Mutations in a minibinder against a bacterial DUF86 domain-containing protein

The target, a bacterial DUF86 domain-containing protein, has the sequence MKRLPLKSQSIIPRIDGITKDIEKLRTLAKVPQEEFYNAANDHYDVAKLRLREALEGVFNIGAHILSRIEGGRASEYREIARKLGEQGIVEKEFADKELSQMAGYRNRLTHFYAEITPNELYDILHNNLGDFETFLVAVKNIIEHPENFNLTIE

The starting binder has the sequence SRSWLELMFIGLFREMVKKPGFTEEKFKKESIKLAIDAGLVPDEEAEKEAEDFLKKYTIEDLKKII

Backbone model:
């Protein structure tokens, strides 16, 4: 069964971008809660932007990988999460829970009627950034050992 | 540790509990609606997820968390 090559140019820059977003988010997580909530500074706005960028980066990488697999193509984020698990690109349990919820959280960040509050965002920064690292480890493993996934890299 | 969905529910609780007329039933209803609108879980699973959350955390538990 022949799969299309992964394009490193579509993956490596996105890994770097997500990594930089996470680094900034971890810095913001160290800001005291009172300062993070203070509307006089930009911490909340920066955190919201960086989190959205990181989430989009995850699913853009996922969509690219799936595009190289016969029948894999997906554009809706929760479908991308599901198919990444089905194809063994990430652990199925992670795909079905954490990654699937990350897909919905991208929408949460732009929800018109129930805008994310500073306290909810601050809690995400302290509890869930490791899920990005779990995803990136899985992607790096594929890049380093594509033969284990019946993939090639160009 | 707490999932993305659980943190969203806690955030909603924090905002709703401040308002007069708060009830557990109103919180459950709004939790279901938010889970569906944001798309964190399939629509048909949202009620069960909200129920499971309230089995895991009583209203008193949530007040201690926030």
């Amino acid at each position: 069964m022949k799969r299309l090559p992964l394009k490193s140019q579509s993956i490596i820059p996105r890994i770097d971008g997500i990594t930089k977003d996470i680094e900034k988010l971890r810095t913001l997580a160290k800001v005291p809660q009172e300062e993070f909530y203070n509307a006089a500074n930009d911490h909340y706005d920066v955190a919201k932007l960086r989190l959205r960028e990181a989430l989009e980066g995850v699913f853009n990488i996922g969509a690219h990988i799936l595009s190289r697999i016969e029948g894999g193509r997906a554009s809706e984020y929760r479908e991308i999460a599901r198919k990444l698990g089905e194809q063994g690109i990430v652990e199925k349990e992670f795909a079905d829970k954490e990654l699937s919820q990350m897909a919905g959280y991208r929408n949460r960040l732009t929800h018109f009627y129930a805008e994310i509050t500073p306290n909810e965002l601050y809690d995400i920064l302290h509890n869930n950034l490791g899920d990005f690292e779990t995803f990136l480890v899985a992607v790096k493993n594929i890049i380093e050992h594509p033969e284990n996934f019946n993939l090639t890299i160009e | 540790s707490r999932s993305w969905l659980e943190l969203m529910f806690i955030g909603l609780f924090r905002e709703m509990v401040k308002k007069p007329g708060f009830t557990e039933e109103k919180f459950k209803k709004e939790s279901i609606k938010l889970a569906i609108d944001a798309g964190l879980v399939p629509d048909e699973e949202a009620e069960k997820e909200a129920e499971d959350f309230l089995k895991k955390y009583t209203i008193e538990d949530l007040k201690k968390i926030i």

The site is a mostly helical surface spanning target residues S100 to F132, with R78 nearby and a loop carrying F112 and Y113. The binder's first helix lies along it, setting W4 among target L51, M102, Y105, I124 and F132, while its second helix and the following loop approach target G104 to R108. The binder has 66 residues, so higher numbers always denote the target. All structures and effects described here are computed predictions, judged at the interface, rather than measurements. Each round mutates the baseline, the best design so far.

The first round changes L to E at position 5, in the first helix, where the backbone hydrogen bonds to target Q101. Our model suggests that this hinders recognition of the target. Glutamate rests against Q101 but the hydrogen bond disappears, perhaps because a charged side chain settles differently here.

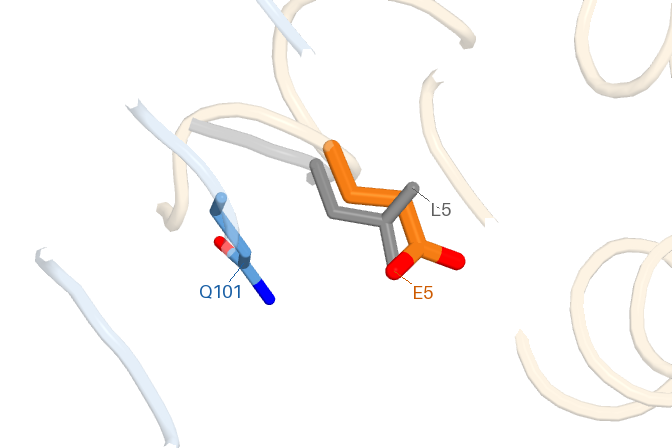
L to E at position 5 beside target Q101, with the old side chain gray, the new one orange and target residues blue. Throughout, dashed lines are the polar contacts of just the one model drawn; some don't hold up in repeat predictions, and the text doesn't count them.

Round two changes L to A at position 40, a loop residue lying against target Q101, G104 and Y105. The variant gains greatly in predicted affinity and becomes the baseline. The A40 backbone bonds to S100, binder M8 reaches G104 and Y105, and R2 forms a salt bridge with D123 as R14 loses its own. Removing the leucine seems to let the first helix occupy that surface.

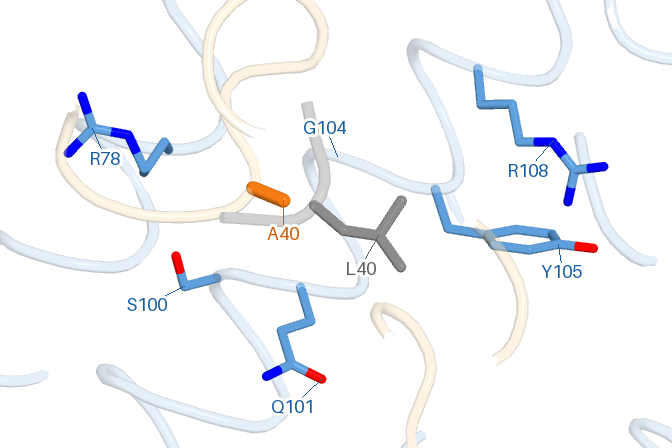
L to A at position 40, with target S100, Q101, G104 and Y105.

Round three changes G to A at position 39, whose backbone bonds to target R78. Should this be adopted, the target is expected to be held more weakly. The bond survives, so the cost may lie in the loop, where glycine permits backbone angles that alanine disfavors.

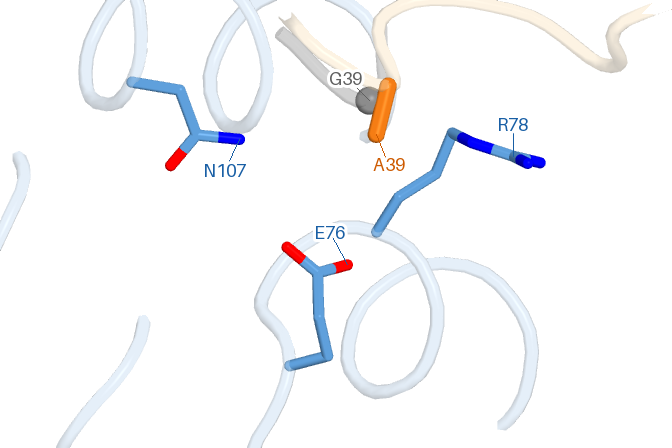
G to A at position 39, near target E76, R78 and N107.

Round four changes A to Q at position 38, in the second helix, which touches target G104 and bonds through its backbone to N107. The variant is predicted to be neither stronger nor weaker, and the baseline stands. Glutamine adds hydrogen bonds to H111 and the R108 backbone, which may only repay the cost of shedding water.

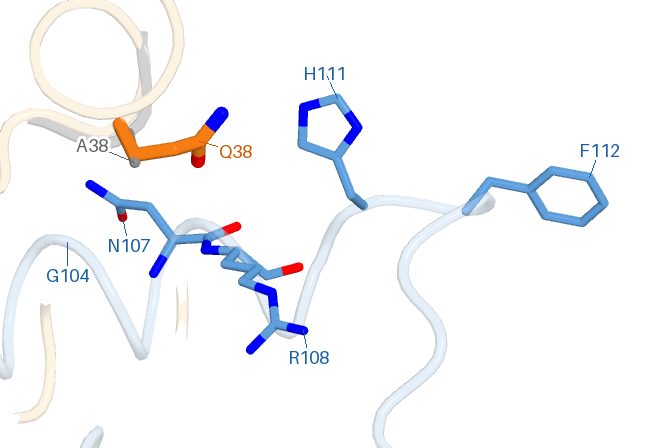
A to Q at position 38, among target G104, N107, R108 and H111.

Round five changes M to F at position 8, which lies across target G104, Y105 and R108. Our model suggests that recognition suffers severely. Phenylalanine keeps only R108, and binder S3, A38 and A40 also lose contacts. A rigid ring probably cannot follow the surface as methionine does.

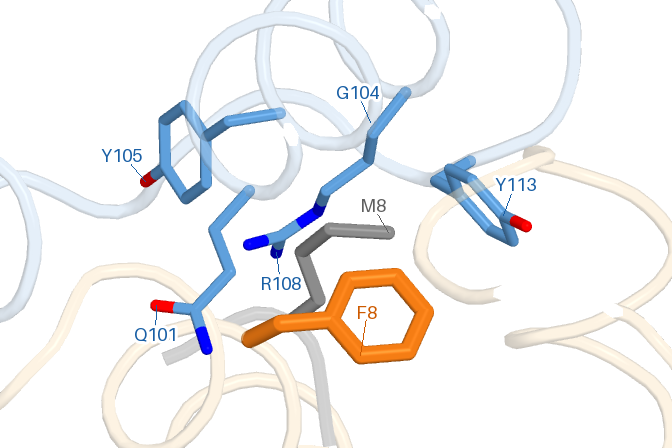
M to F at position 8, with target G104, Y105 and R108.

Round six combines S to A at position 3 with L to K at position 5. Both original residues hydrogen bond to target Q101, and the leucine also leans against it. The variant loses much of its predicted affinity. K5 preserves the leucine's contacts, but A3 lacks the bonding hydroxyl, the binder shifts, and M8 leaves G104 and Y105. The two mutations' effects cannot be separated here.

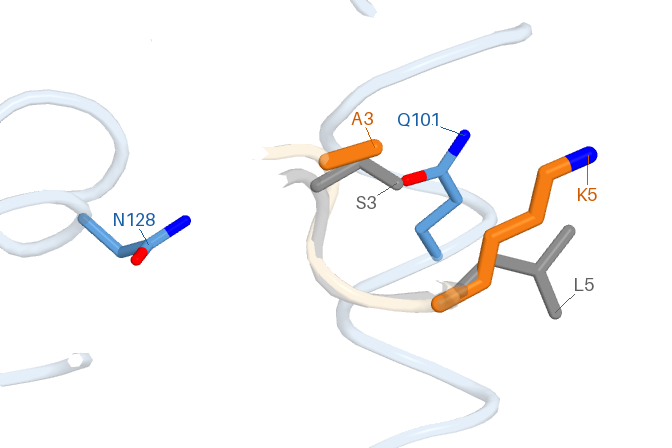
S to A at position 3 and L to K at position 5, near target Q101 and N128.

Round seven changes P to L at position 42, a loop residue that only grazes target R78. With this mutation, the target is expected to be held about equally tightly, so proline stays. Leucine is just as peripheral, which likely explains the indifference.

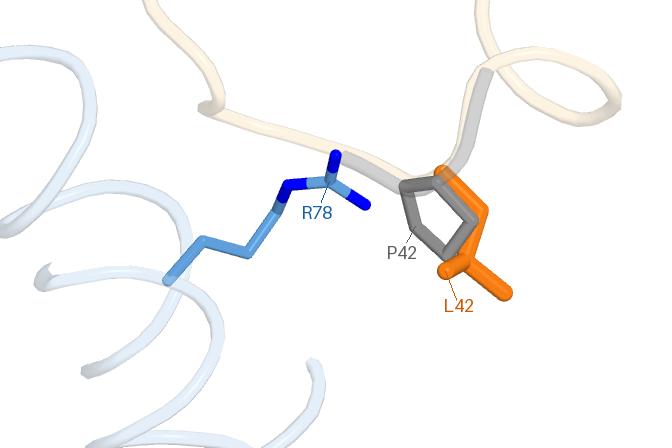
P to L at position 42, near target R78.

Round eight changes L to N at position 5, again beside target Q101. The variant is predicted to be much the weaker binder. The Q101 contacts persist, but R2 loses its salt bridge and M8 leaves G104 and Y105. Every polar replacement tried here accompanies a decline, suggesting that leucine's nonpolar, helix-favoring side chain helps seat the helix.

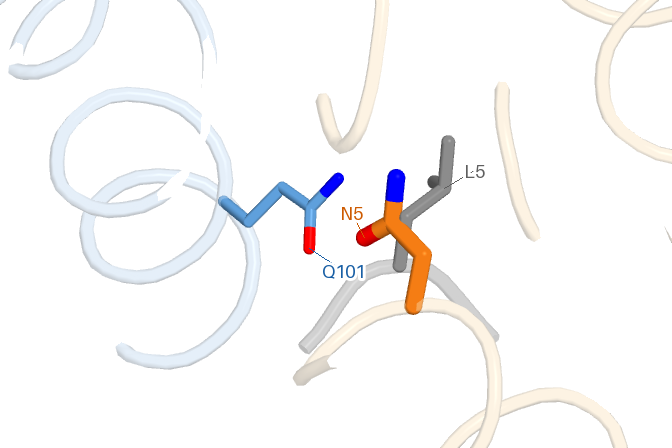
L to N at position 5, beside target Q101.

Round nine changes S to L at position 3, which hydrogen bonds to target Q101 just ahead of the first helix. Our model suggests that this greatly hinders recognition. Leucine merely brushes Q101 and N128. Like the earlier alanine, it has no hydroxyl, so the missing bond is a likely cause.

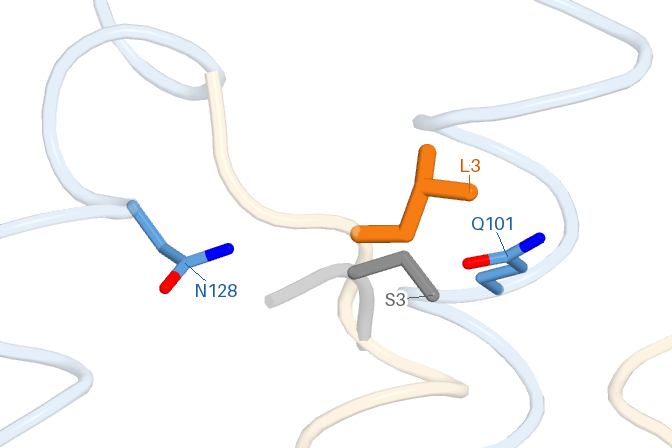
S to L at position 3, near target Q101 and N128.

Round ten changes V to H at position 41, a loop residue in faint contact with target R78 and S100. The variant loses predicted affinity. Histidine makes no lasting contact, while S3 releases Q101 and A38 releases G104 and N107. Valine may support the loop's shape.

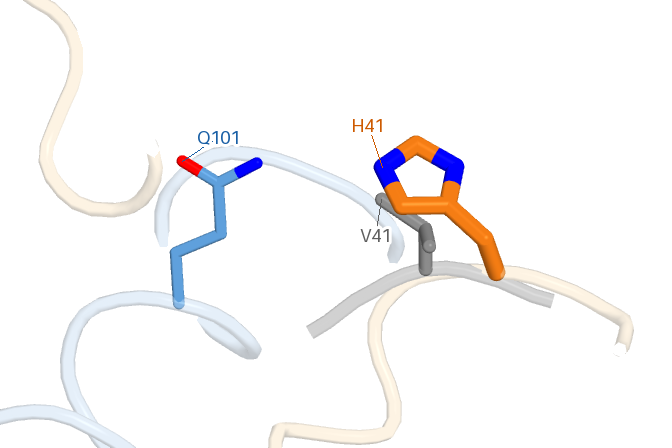
V to H at position 41 near target Q101, with the old binder laid onto the new pose.

Round eleven changes L to A at position 34, a second-helix residue with no persistent target contact in this baseline. Should this be adopted, the target is expected to be held far more weakly. Alanine makes no contact either, and M8 loses Y105. The contacts explain little, though leucine may brace the binder's helices.

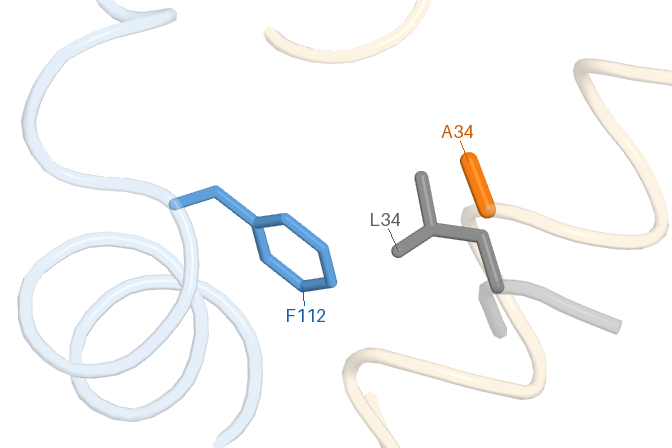
L to A at position 34, near target F112.

Round twelve combines L to F at position 7, which touches target I124, with G to A at position 11, which skims R108 and E120. The variant is predicted to be the stronger binder, and both mutations enter the baseline. F7 spreads over E120, D123, I124 and N128, A11 remains marginal, and binder D43 pairs with R78. The ring's wider coverage and alanine's preference for helices could each contribute.

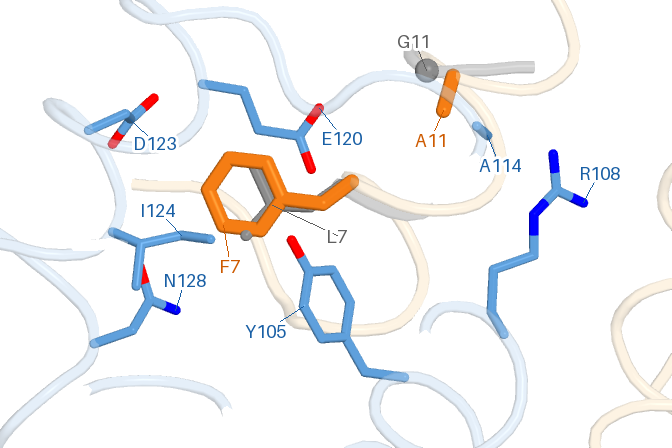
L to F at position 7 and G to A at position 11, with target R108, E120, D123, I124 and N128.

Round thirteen changes L to V at position 12, a first-helix residue without a stable target contact. Our model suggests that this enhances recognition, and it is carried forward. Valine meets target Y113, although the D43 salt bridge is lost. The shorter side chain may let the aromatic ring nestle closer.

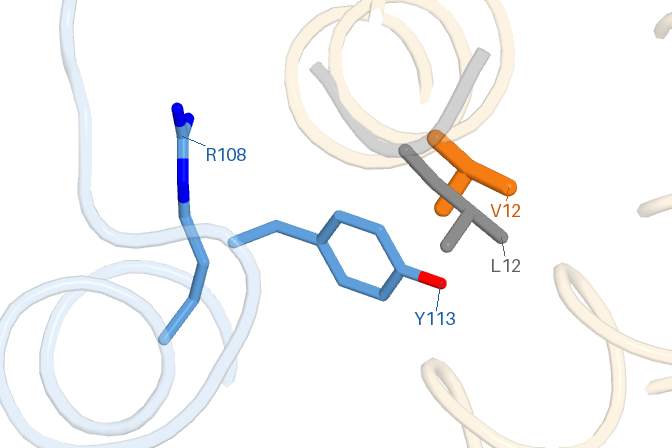
L to V at position 12, with target R108 and Y113.

Round fourteen changes E to V at position 30, in the second helix, which hydrogen bonds to target Y113. The variant roughly keeps its predicted affinity and is not retained. Valine lies against Y113 instead, apparently an even trade, while binder E15 comes near the like-charged E115.

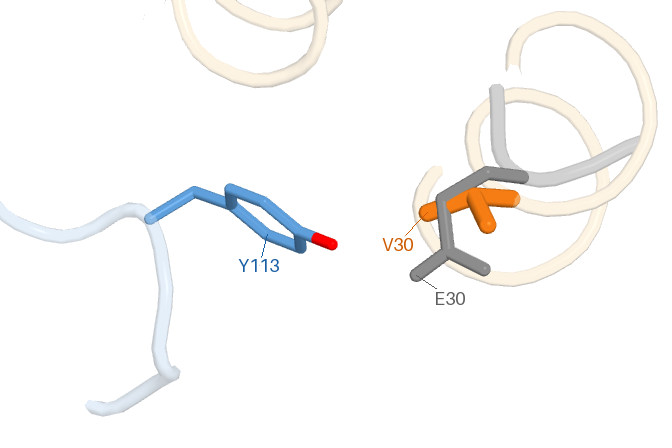
E to V at position 30, beside target Y113.

Round fifteen changes A to F at position 11, now in light contact with target R108 and Y113. If this is adopted, the target is expected to be held more weakly. The ring reaches R108, F112 and A114, and salt bridges appear elsewhere. These gains do not explain the decline, though the bulk may crowd the target's loop.

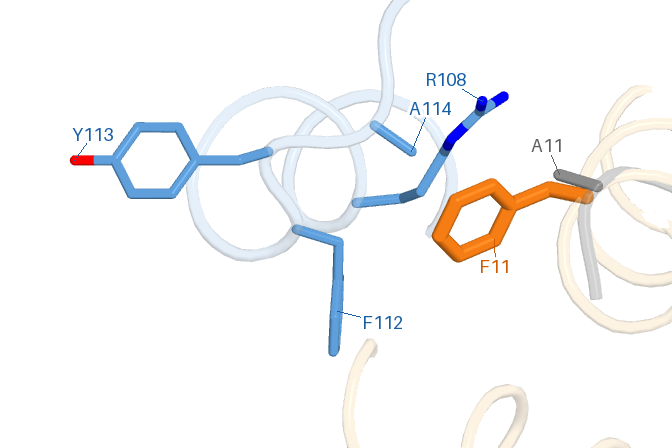
A to F at position 11, among target R108, F112, Y113 and A114.

Round sixteen changes F to N at position 7, which now covers target Y105, E120, D123 and I124. The variant is predicted to be the weaker binder. Asparagine bonds to N128 but abandons that patch, and S3 releases Q101. Together with round twelve, this suggests that broad nonpolar coverage matters here.

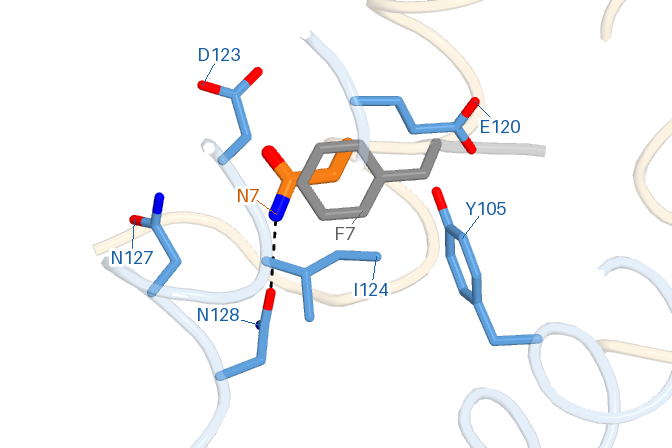
F to N at position 7, with target Y105, E120, D123, I124 and N128.

Round seventeen changes L to K at position 34, which in this baseline rests against target F112 and Y113. Our model suggests that this hinders recognition. Lysine scarcely reaches F112, and both F7 and M8 leave Y105. As with alanine, losing a bulky nonpolar side chain seems to unsettle the first helix.

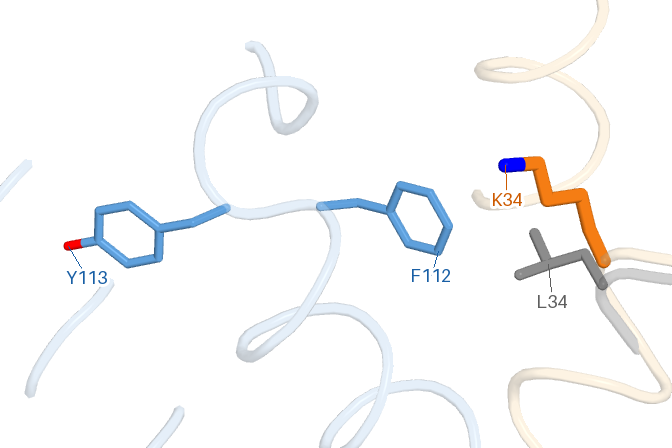
L to K at position 34, near target F112 and Y113.

Round eighteen changes R to L at position 2, which forms a salt bridge with target D123 and a backbone bond to N128. The variant suffers a large loss of predicted affinity. The backbone bond remains, but the salt bridge goes, as does the S3 bond to Q101. The charge pair probably anchors the binder's amino terminus.

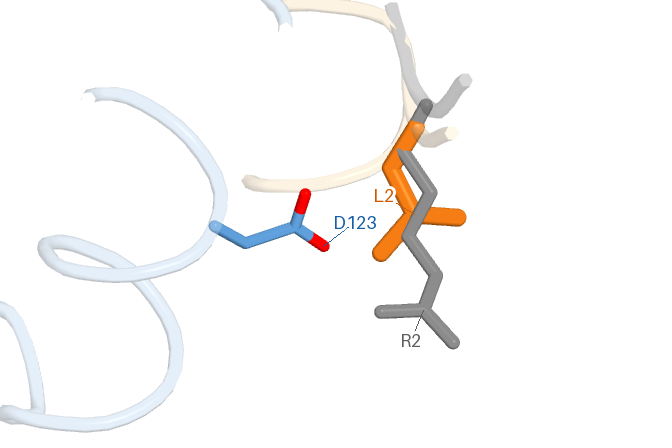
R to L at position 2, near target D123.

The best design carries L to F at position 7, G to A at 11, L to V at 12 and L to A at 40. Its interface is modelled with confidence, and it is predicted to bind far better than the starting binder. Its sequence is SRSWLEFMFIAVFREMVKKPGFTEEKFKKESIKLAIDAGAVPDEEAEKEAEDFLKKYTIEDLKKII

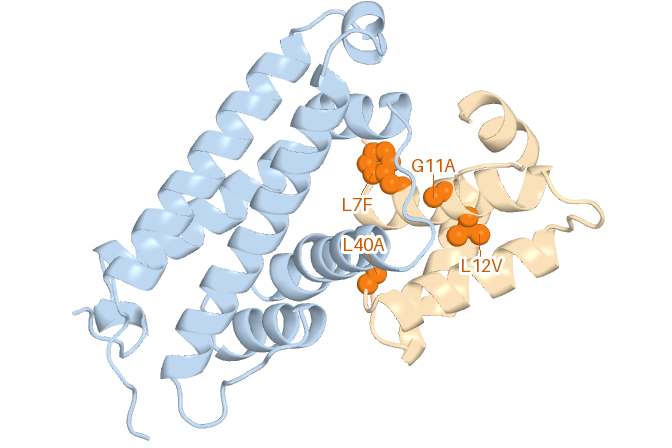
The final complex, with the target pale blue, the binder pale orange and side chains that differ from the start as orange spheres.

Against this target, the predictions favor a nonpolar first-helix face, with flexible methionine at binder position 8 over target G104 and Y105, a broad ring at 7 over I124, and leucine at 5. W4, never mutated, keeps its nonpolar pocket and bonds to D131. Arginine at 2 and serine at 3 supply polar anchors to target D123 and Q101. Near target F112 and Y113, valine suits position 12 and leucine suits 34, while the binder's loop does best with glycine at 39, alanine at 40 and valine at 41. The predictions disfavor rings at 8 and 11, leucine at 40, and polar replacements at 5, 7 and 34, and they offer no clear reward for the extra hydrogen bonds at 38.